The starting design was a 75-residue minibinder that lay with its fourth helix against a bacterial pleckstrin homology domain-containing protein from Pseudoalteromonas, possibly a single domain of it. All structures and binding changes described here were predicted by computation, and none was observed experimentally.

Target: MSDLKNFFKSLNLASSTPSTKKQSYIYKREIDKFLERYFLLSVIEVMELLKIKDPIELKAIVADNKLFTVSNIYSKGQLGFPSFQFDFTDKSVRTINIKILKLASSSYENWDLAFWFNSFNNNLECSYIEAMNQPEIYEELLHAVESNLKTDIF

Starting design: MSKYEKRMEILRKYLEKHKDKYPEAYEEAKNFPEDASDSEMKRFIDSILDKMLAIPPDPDEKEEFADFFFQVSFQ

Predicted structure:
């Protein structure tokens, strides 16, 4: 439990102070590793996928914590949507993503949240994203999420 | 700088670029007080976005507009 918080601390991803050039390079390297597995959709691409004609409708979905965005470092600070959040067959936001995000959004945001989703959980023996692809363990997945987010501080 | 001050900067920059399409919104944003509270900035941004939504972007500007709209809403 505490090891996950130490992981984010060692990455210095949520620091209020600019990190060294080496720490900046490590942060970008972790983004690039994530993007090798999970691409980003742009705002217009999500609107097209979900058949949303007015961006105010997508704004409401994000404000209700049904989707989250990250800063797209390769598009001049535009916002991007990690691809794992979507069911591309049903052209919808995955229900399991909505459930997890409602629990996690008060703890993490932006790339910290994406990296948390991709972090390994010992009880699941995979990342949270990988467990989202296994509907048979969704009850265990949600329990693991809740347990992780209530990590003892002591 | 507050997140709403950053969003106001993004809004003003976009309206400056597109002032021929949104001349009234441009003038309103230009004249909006620099010492406004966060809640006043939020209400102003929402009001301006509503006005801009009534004037659809040109087809070649749709992606730029959608990205802008999200930046002022969530950056």
């Amino acid at each position: 439990m505490s090891d996950l918080k130490n992981f984010f601390k060692s990455l210095n991803l949520a620091s209020s102070t600019p990190s060294t050039k080496k720490q900046s390079y490590i942060y970008k390297r972790e983004i690039d590793k994530f993007l090798e597995r999970y691409f980003l959709l742009s705002v217009i691409e999500v609107m097209e996928l979900l058949k949303i004609k007015d961006p105010i409708e997508l704004k409401a979905i994000v404000a209700d914590n049904k989707l989250f965005t990250v800063s797209n470092i390769y598009s001049k600070g535009q916002l991007g949507f990690p691809s794992f959040q979507f069911d591309f067959t049903d052209k919808s936001v995955r229900t399991i993503n909505i459930k997890i995000l409602k629990l996690a959004s008060s703890s993490y945001e932006n790339w910290d949240l994406a990296f948390w989703f991709n972090s390994f959980n010992n009880n699941l023996e995979c990342s949270y994203i990988e467990a989202m692809n296994q509907p048979e363990i969704y009850e265990e997945l949600l329990h693991a999420v809740e347990s992780n987010l209530k990590t003892d501080i002591f | 700088m507050s997140k709403y001050e950053k969003r106001m900067e993004i809004l003003r920059k976009y309206l400056e670029k597109h002032k021929d399409k949104y001349p009234e919104a441009y003038e309103e944003a230009k004249n909006f007080p620099e010492d406004a509270s966060d809640s006043e900035m939020k209400r102003f941004i929402d009001s301006i976005l509503d006005k801009m939504l009534a004037i659809p972007p040109d087809p070649d500007e749709k992606e730029e507009f959608a990205d802008f709209f999200f930046q002022v809403s969530f950056q």

On the binder's helix 4, Phe70 sat among target Val43, Leu58, Lys59, Val62 and Phe81, flanked by Phe69 and Phe74. Binder Asp67 and Gln71 hydrogen-bonded to a target loop, at Gln78 and the Gly77 backbone. Each step mutated the current lead, the best design up to that point.

With F65L and F74M applied in step 1, predicted binding was greatly reduced. On helix 4, Phe65 had grazed target Pro55, and Phe74 had rested on target Lys59 and Val62. The variant could not be placed reliably, and the cost of losing either ring could not be separated.

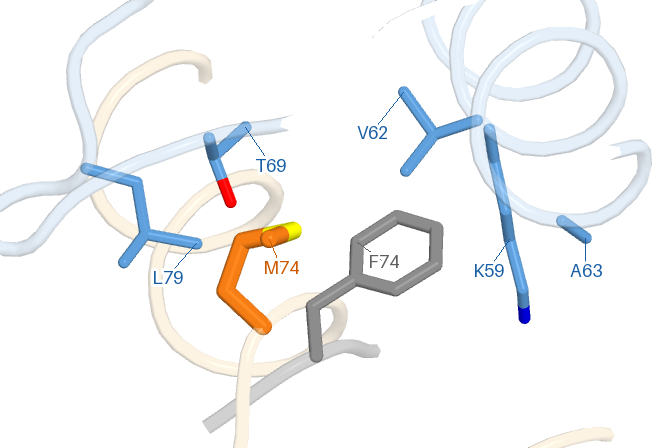
F74M overlaid on the earlier pose, with the old side chain gray, the new one orange, and target residues including Lys59 and Val62 blue. Throughout, dashed lines are the polar contacts of just the one model drawn; only those that persist from model to model count as bonds in the text.

With F69L in step 2, the modelled binder held the target far less firmly. Phe69 had covered target Pro55, Ile56 and Lys59. Leucine kept the position hydrophobic, so shape may have mattered, but no dependable pose emerged to show how.

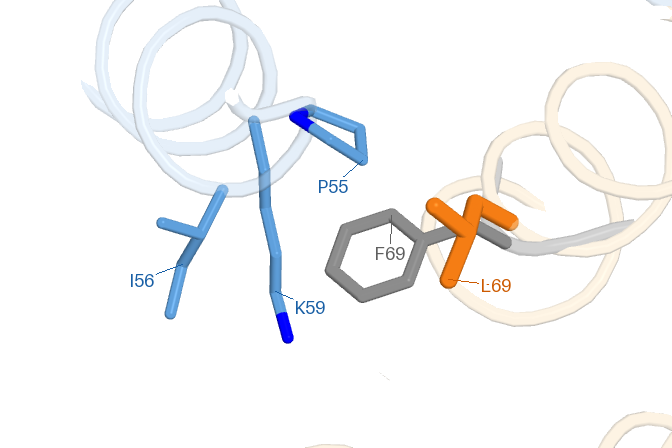
F69L overlaid on the earlier pose, beside target Pro55, Ile56 and Lys59.

Step 3 made the mutation F65E, and the predicted hold was looser. Phe65 had only brushed target Pro55, yet the binding position became uncertain. A carboxylate may have been a poor neighbor for that nonpolar ring.

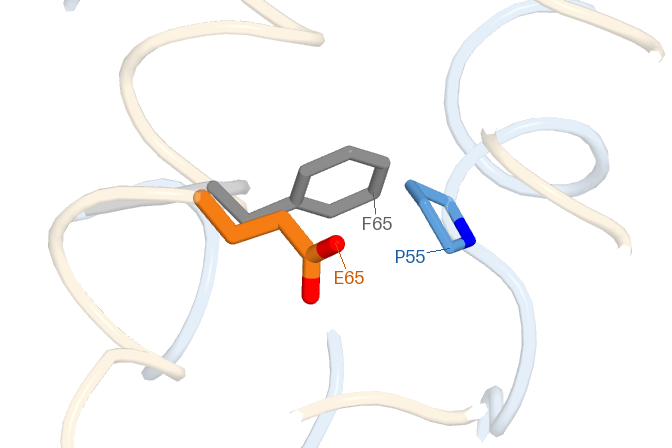
F65E overlaid on the earlier pose, near target Pro55.

In step 4, the computed effect of L53F and D67F was strongly detrimental. Leu53, on helix 3, had leaned on target Ile56, and Asp67 had bonded to target Gln78. Phenylalanine added bulk at both sites and could not make that hydrogen bond, but without a trustworthy pose the cause stayed open.

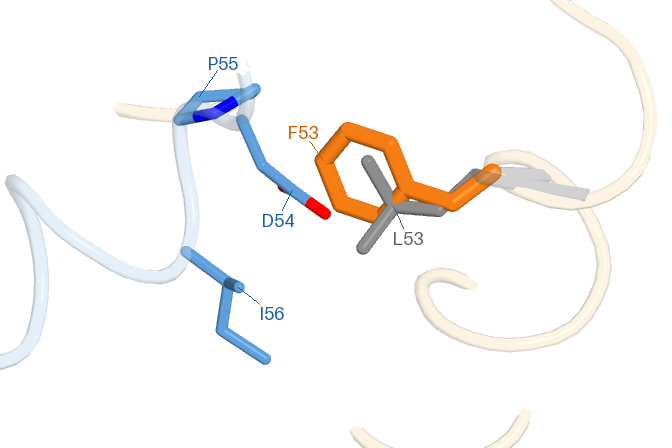
L53F overlaid on the earlier pose, by target Asp54, Pro55 and Ile56.

With D67I and Q75D applied in step 5, binding was predicted to be reduced. Isoleucine could not replace Asp67's bond to target Gln78, and the terminal Gln75, which had skimmed target Ser71, Gly77 and Leu79, became an acid. The pose was uncertain, and either mutation could have been responsible.

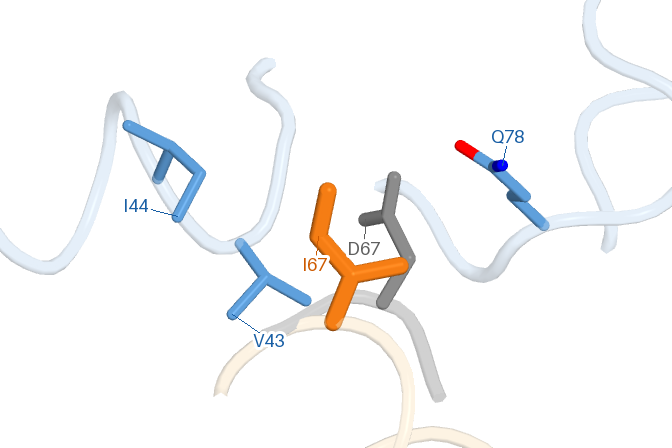
D67I with target Val43, Ile44 and Gln78.

With F69V in step 6, the binder was predicted to hold the target much more firmly, and this variant became the current lead. Valine kept the contact with target Pro55 and gave up Ile56 and Lys59, while binder Phe70 gained target Thr69. A compact side chain may have let the helix seat better, though the contacts did not explain why valine and leucine differed so sharply.

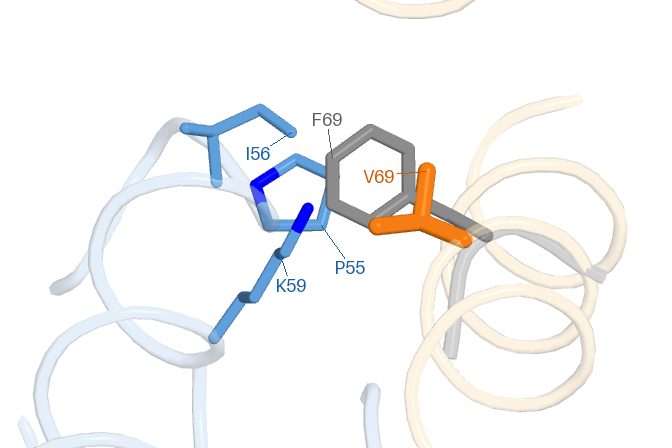
F69V beside target Pro55, Ile56 and Lys59.

Step 7 combined Q71F and F74L, and the modelled hold was far looser. Gln71 had bonded to the backbone of target Gly77, which a phenylalanine side chain cannot do, and leucine offered less surface than Phe74 to target Lys59 and Val62. No reliable pose was found to tell these losses apart.

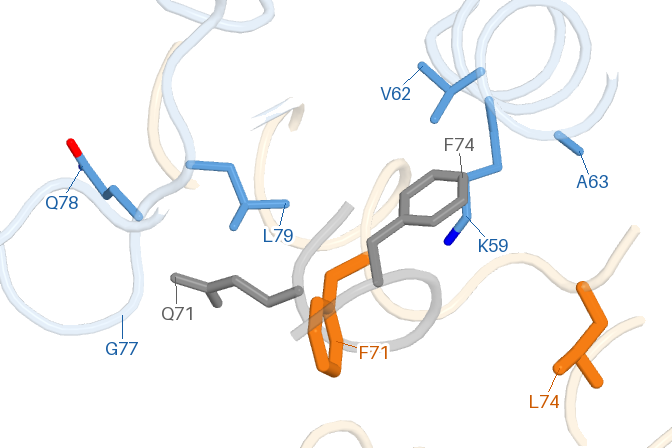
Q71F and F74L near target Lys59, Val62, Gly77 and Gln78.

In step 8, the predicted effect of K21Y was detrimental. Neither residue at this helix 1 position touched the target consistently. However, binder Asp46 lost a salt bridge to target Lys59, and binder Phe70 lost target Thr69, suggesting an indirect shift in how the binder sat.

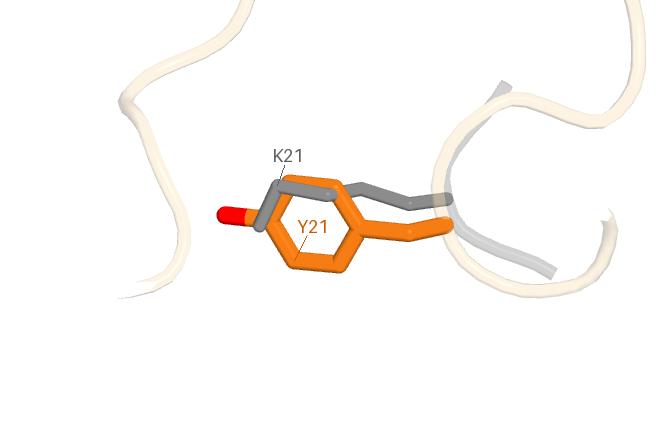
K21Y, with no target residue close enough to draw.

With E63I, D67H and F74W applied in step 9, expected binding dropped steeply. The original helix 4 residues had met target Ile44, Gln78, and Lys59 with Val62, respectively. Tryptophan might have been too large for its site, but three simultaneous mutations and a doubtful pose left that unresolved.

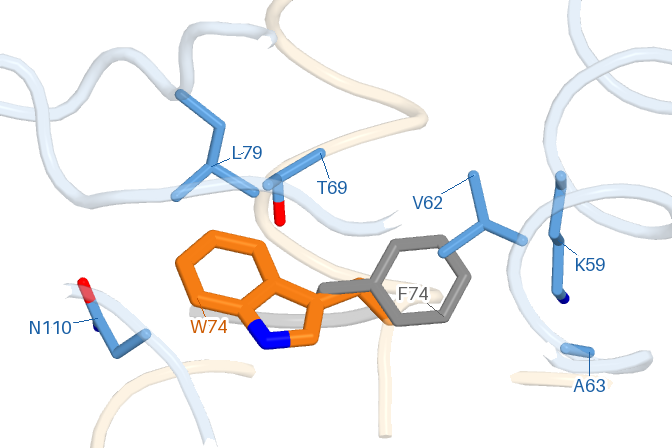
F74W overlaid on the earlier pose, among target Lys59, Val62, Ala63 and Leu79.

With F70D, F74Q and Q75T in step 10, the modelled binder held the target far more weakly and had no well-defined position. Phe70 had filled a largely hydrophobic pocket lined by target Val43, Leu58, Val62, Leu79 and Phe81. Burying a charge there would probably be costly, although Phe74's ring and Gln75's light loop contact were altered too.

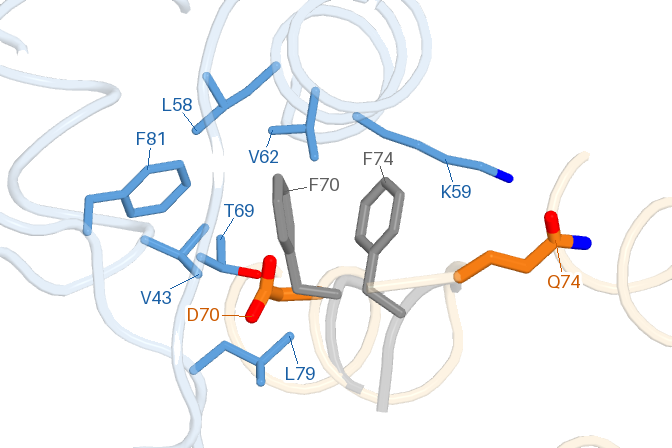
F70D and F74Q overlaid on the earlier pose, against target Val43, Leu58, Val62 and Phe81.

Step 11 brought F65Y, F70M and Q75L, and the predicted hold was tighter, so all three were carried forward. Tyr65 stayed on target Pro55. Met70 retained target Val43, Leu58 and Lys59 but reached less of the pocket than phenylalanine, while Leu75 settled against target Gly77 and Leu79, where glutamine had made only glancing contact. Binder Ala66 moved from target Val43 to Met47, and binder Asp67 stopped packing against target Gln78. Nonpolar contact with the loop may have helped, but no mutation was tested alone.

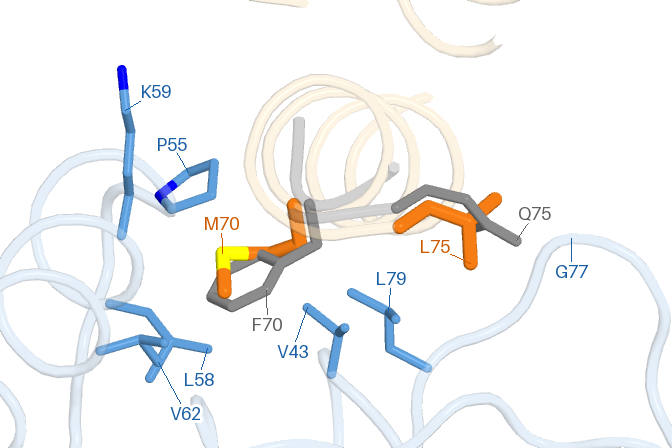
F70M and Q75L with target Val43, Leu58, Lys59, Gly77 and Leu79.

In step 12, the computed effect of L53A and K62F was favorable, and the pair entered the current lead. Ala53 kept only a trace of leucine's contact with target Ile56. On helix 4, Lys62 had lacked a steady partner, whereas Phe62 covered target Ile44, Met47 and Pro55. Binder Val69 also gained target Lys59, and binder Ala66 lost target Met47. Covering this hydrophobic patch was a plausible source of the gain, though L53A could have contributed.

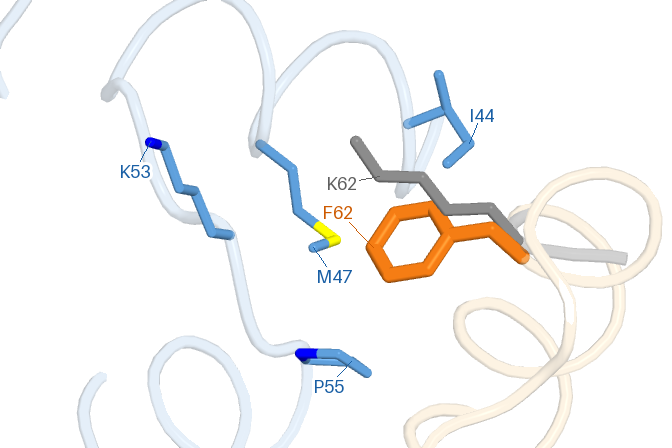
K62F beside target Ile44, Met47, Lys53 and Pro55.

With E28L and D60E applied in step 13, predicted binding was essentially maintained, and the current lead stood. These positions, on helices 2 and 4, had no lasting contact with the target before or after.

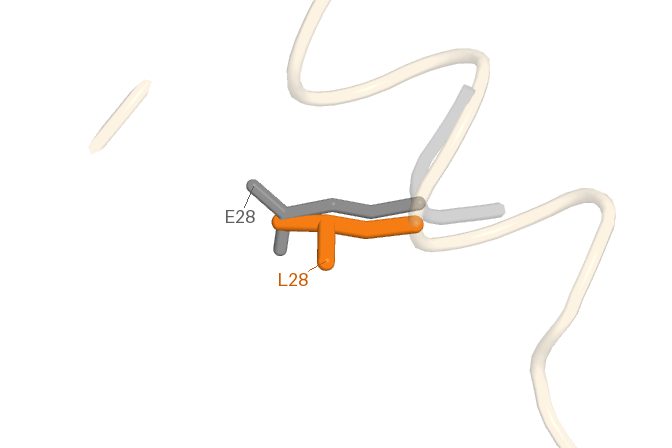
E28L, with no target residue within drawing range.

With E63N in step 14, the modelled binder held the target about as firmly, and the mutation was not kept. Asparagine lay against target Ile44 as glutamate had, suggesting that this contact did not need a charge.

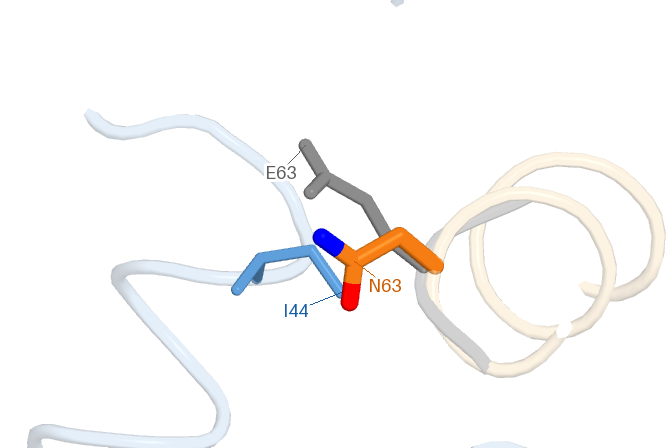
E63N next to target Ile44.

Step 15 introduced F62Y, Q71H and F74Y, and the predicted hold was looser. Tyr62 left target Ile44, Met47 and Pro55 to bond with the backbone of target Lys53, while binder Ala66 regained target Met47. His71 pressed closer to the target loop than glutamine had and bonded to its Leu79 backbone. Tyr74 stayed on target Lys59 and Val62 and bonded to the backbone of Lys59 and Ala63. The new hydrogen bonds may not have repaid the lost hydrophobic cover and the cost of drawing polar groups out of water.

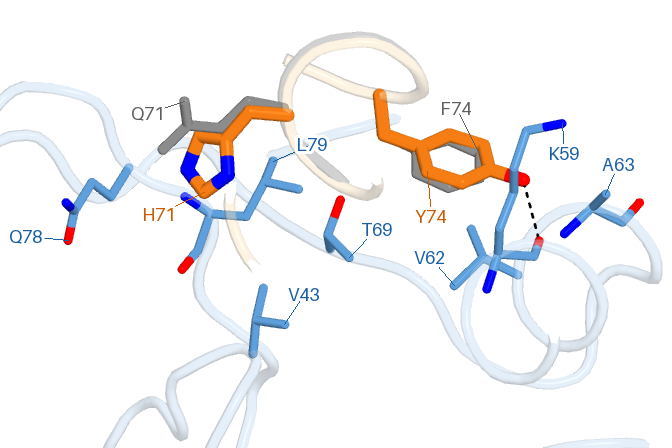
F74Y and Q71H near target Lys59, Val62, Ala63, Gln78 and Leu79.

In step 16, the predicted effect of A66Y was severely detrimental. Ala66 had touched target Pro55, and tyrosine spread over Ile44 and Met47 as well, but binder Phe62 lost that entire patch. The rings apparently competed for one site, and a restored bond from binder Asp67 to target Gln78 did not compensate.

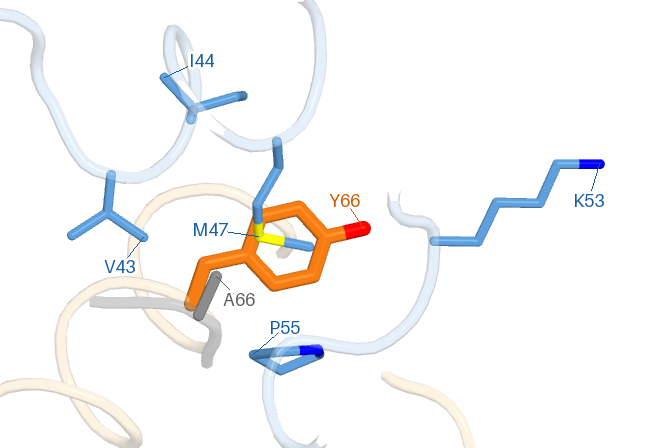
A66Y among target Val43, Ile44, Met47 and Pro55.

With L49V and L75I applied in step 17, expected binding was roughly maintained, and neither was adopted. Leu49, on helix 3, had rested on target Lys59, whereas valine merely brushed Ile56 and Lys59. Ile75 made lighter contact than leucine with target Gly77 and Leu79. Binder Ala53 closed in on target Ile56, perhaps offsetting these losses.

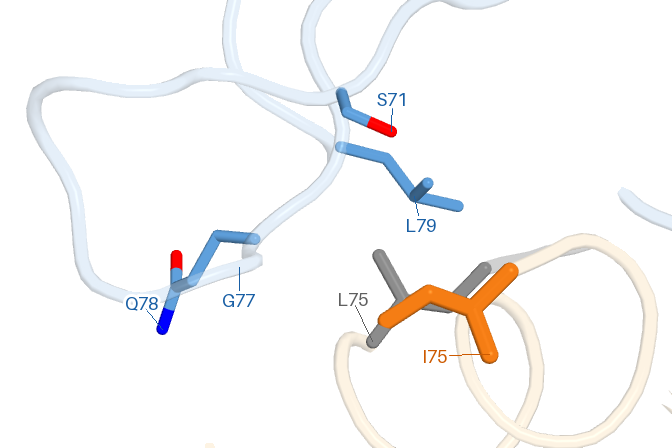
L75I by target Ser71, Gly77, Gln78 and Leu79.

The best design overall came from step 12 and carried L53A, K62F, F65Y, F69V, F70M and Q75L. It was predicted to bind far better than the start, with a confidently modelled interface.

Final design: MSKYEKRMEILRKYLEKHKDKYPEAYEEAKNFPEDASDSEMKRFIDSILDKMAAIPPDPDEFEEYADFVMQVSFL

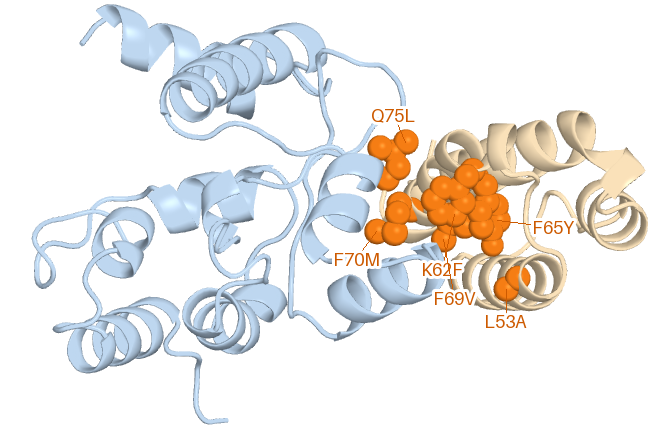
The whole final complex, with the target pale blue, the binder pale orange, and side chains that differ from the start as orange spheres.

For this target, the predictions favored a mostly nonpolar face on the binder's helix 4. They preferred phenylalanine at binder position 62 over target Ile44, Met47 and Pro55, with a small alanine at 66 leaving it room. Near target Pro55, they favored an aromatic residue at binder 65 and valine at 69, the clearest single gain. Binder 70 suited a hydrophobic side chain against target Val43 and Leu58, and leucine at 75 suited the target's Gly77 and Leu79. Target Lys59 was held by a salt bridge from binder Asp46 and by packing from binder Leu49, Val69, Met70, Ser73 and Phe74. Every variant replacing Phe74 fared worse, though each carried other mutations.

The predictions argued against glutamate at binder 65, leucine at 69, tyrosine at 66 alongside Phe62, and tyrosine at the distant position 21. Less directly, they discouraged a charge at 70 and trading hydrophobic cover for hydrogen bonds.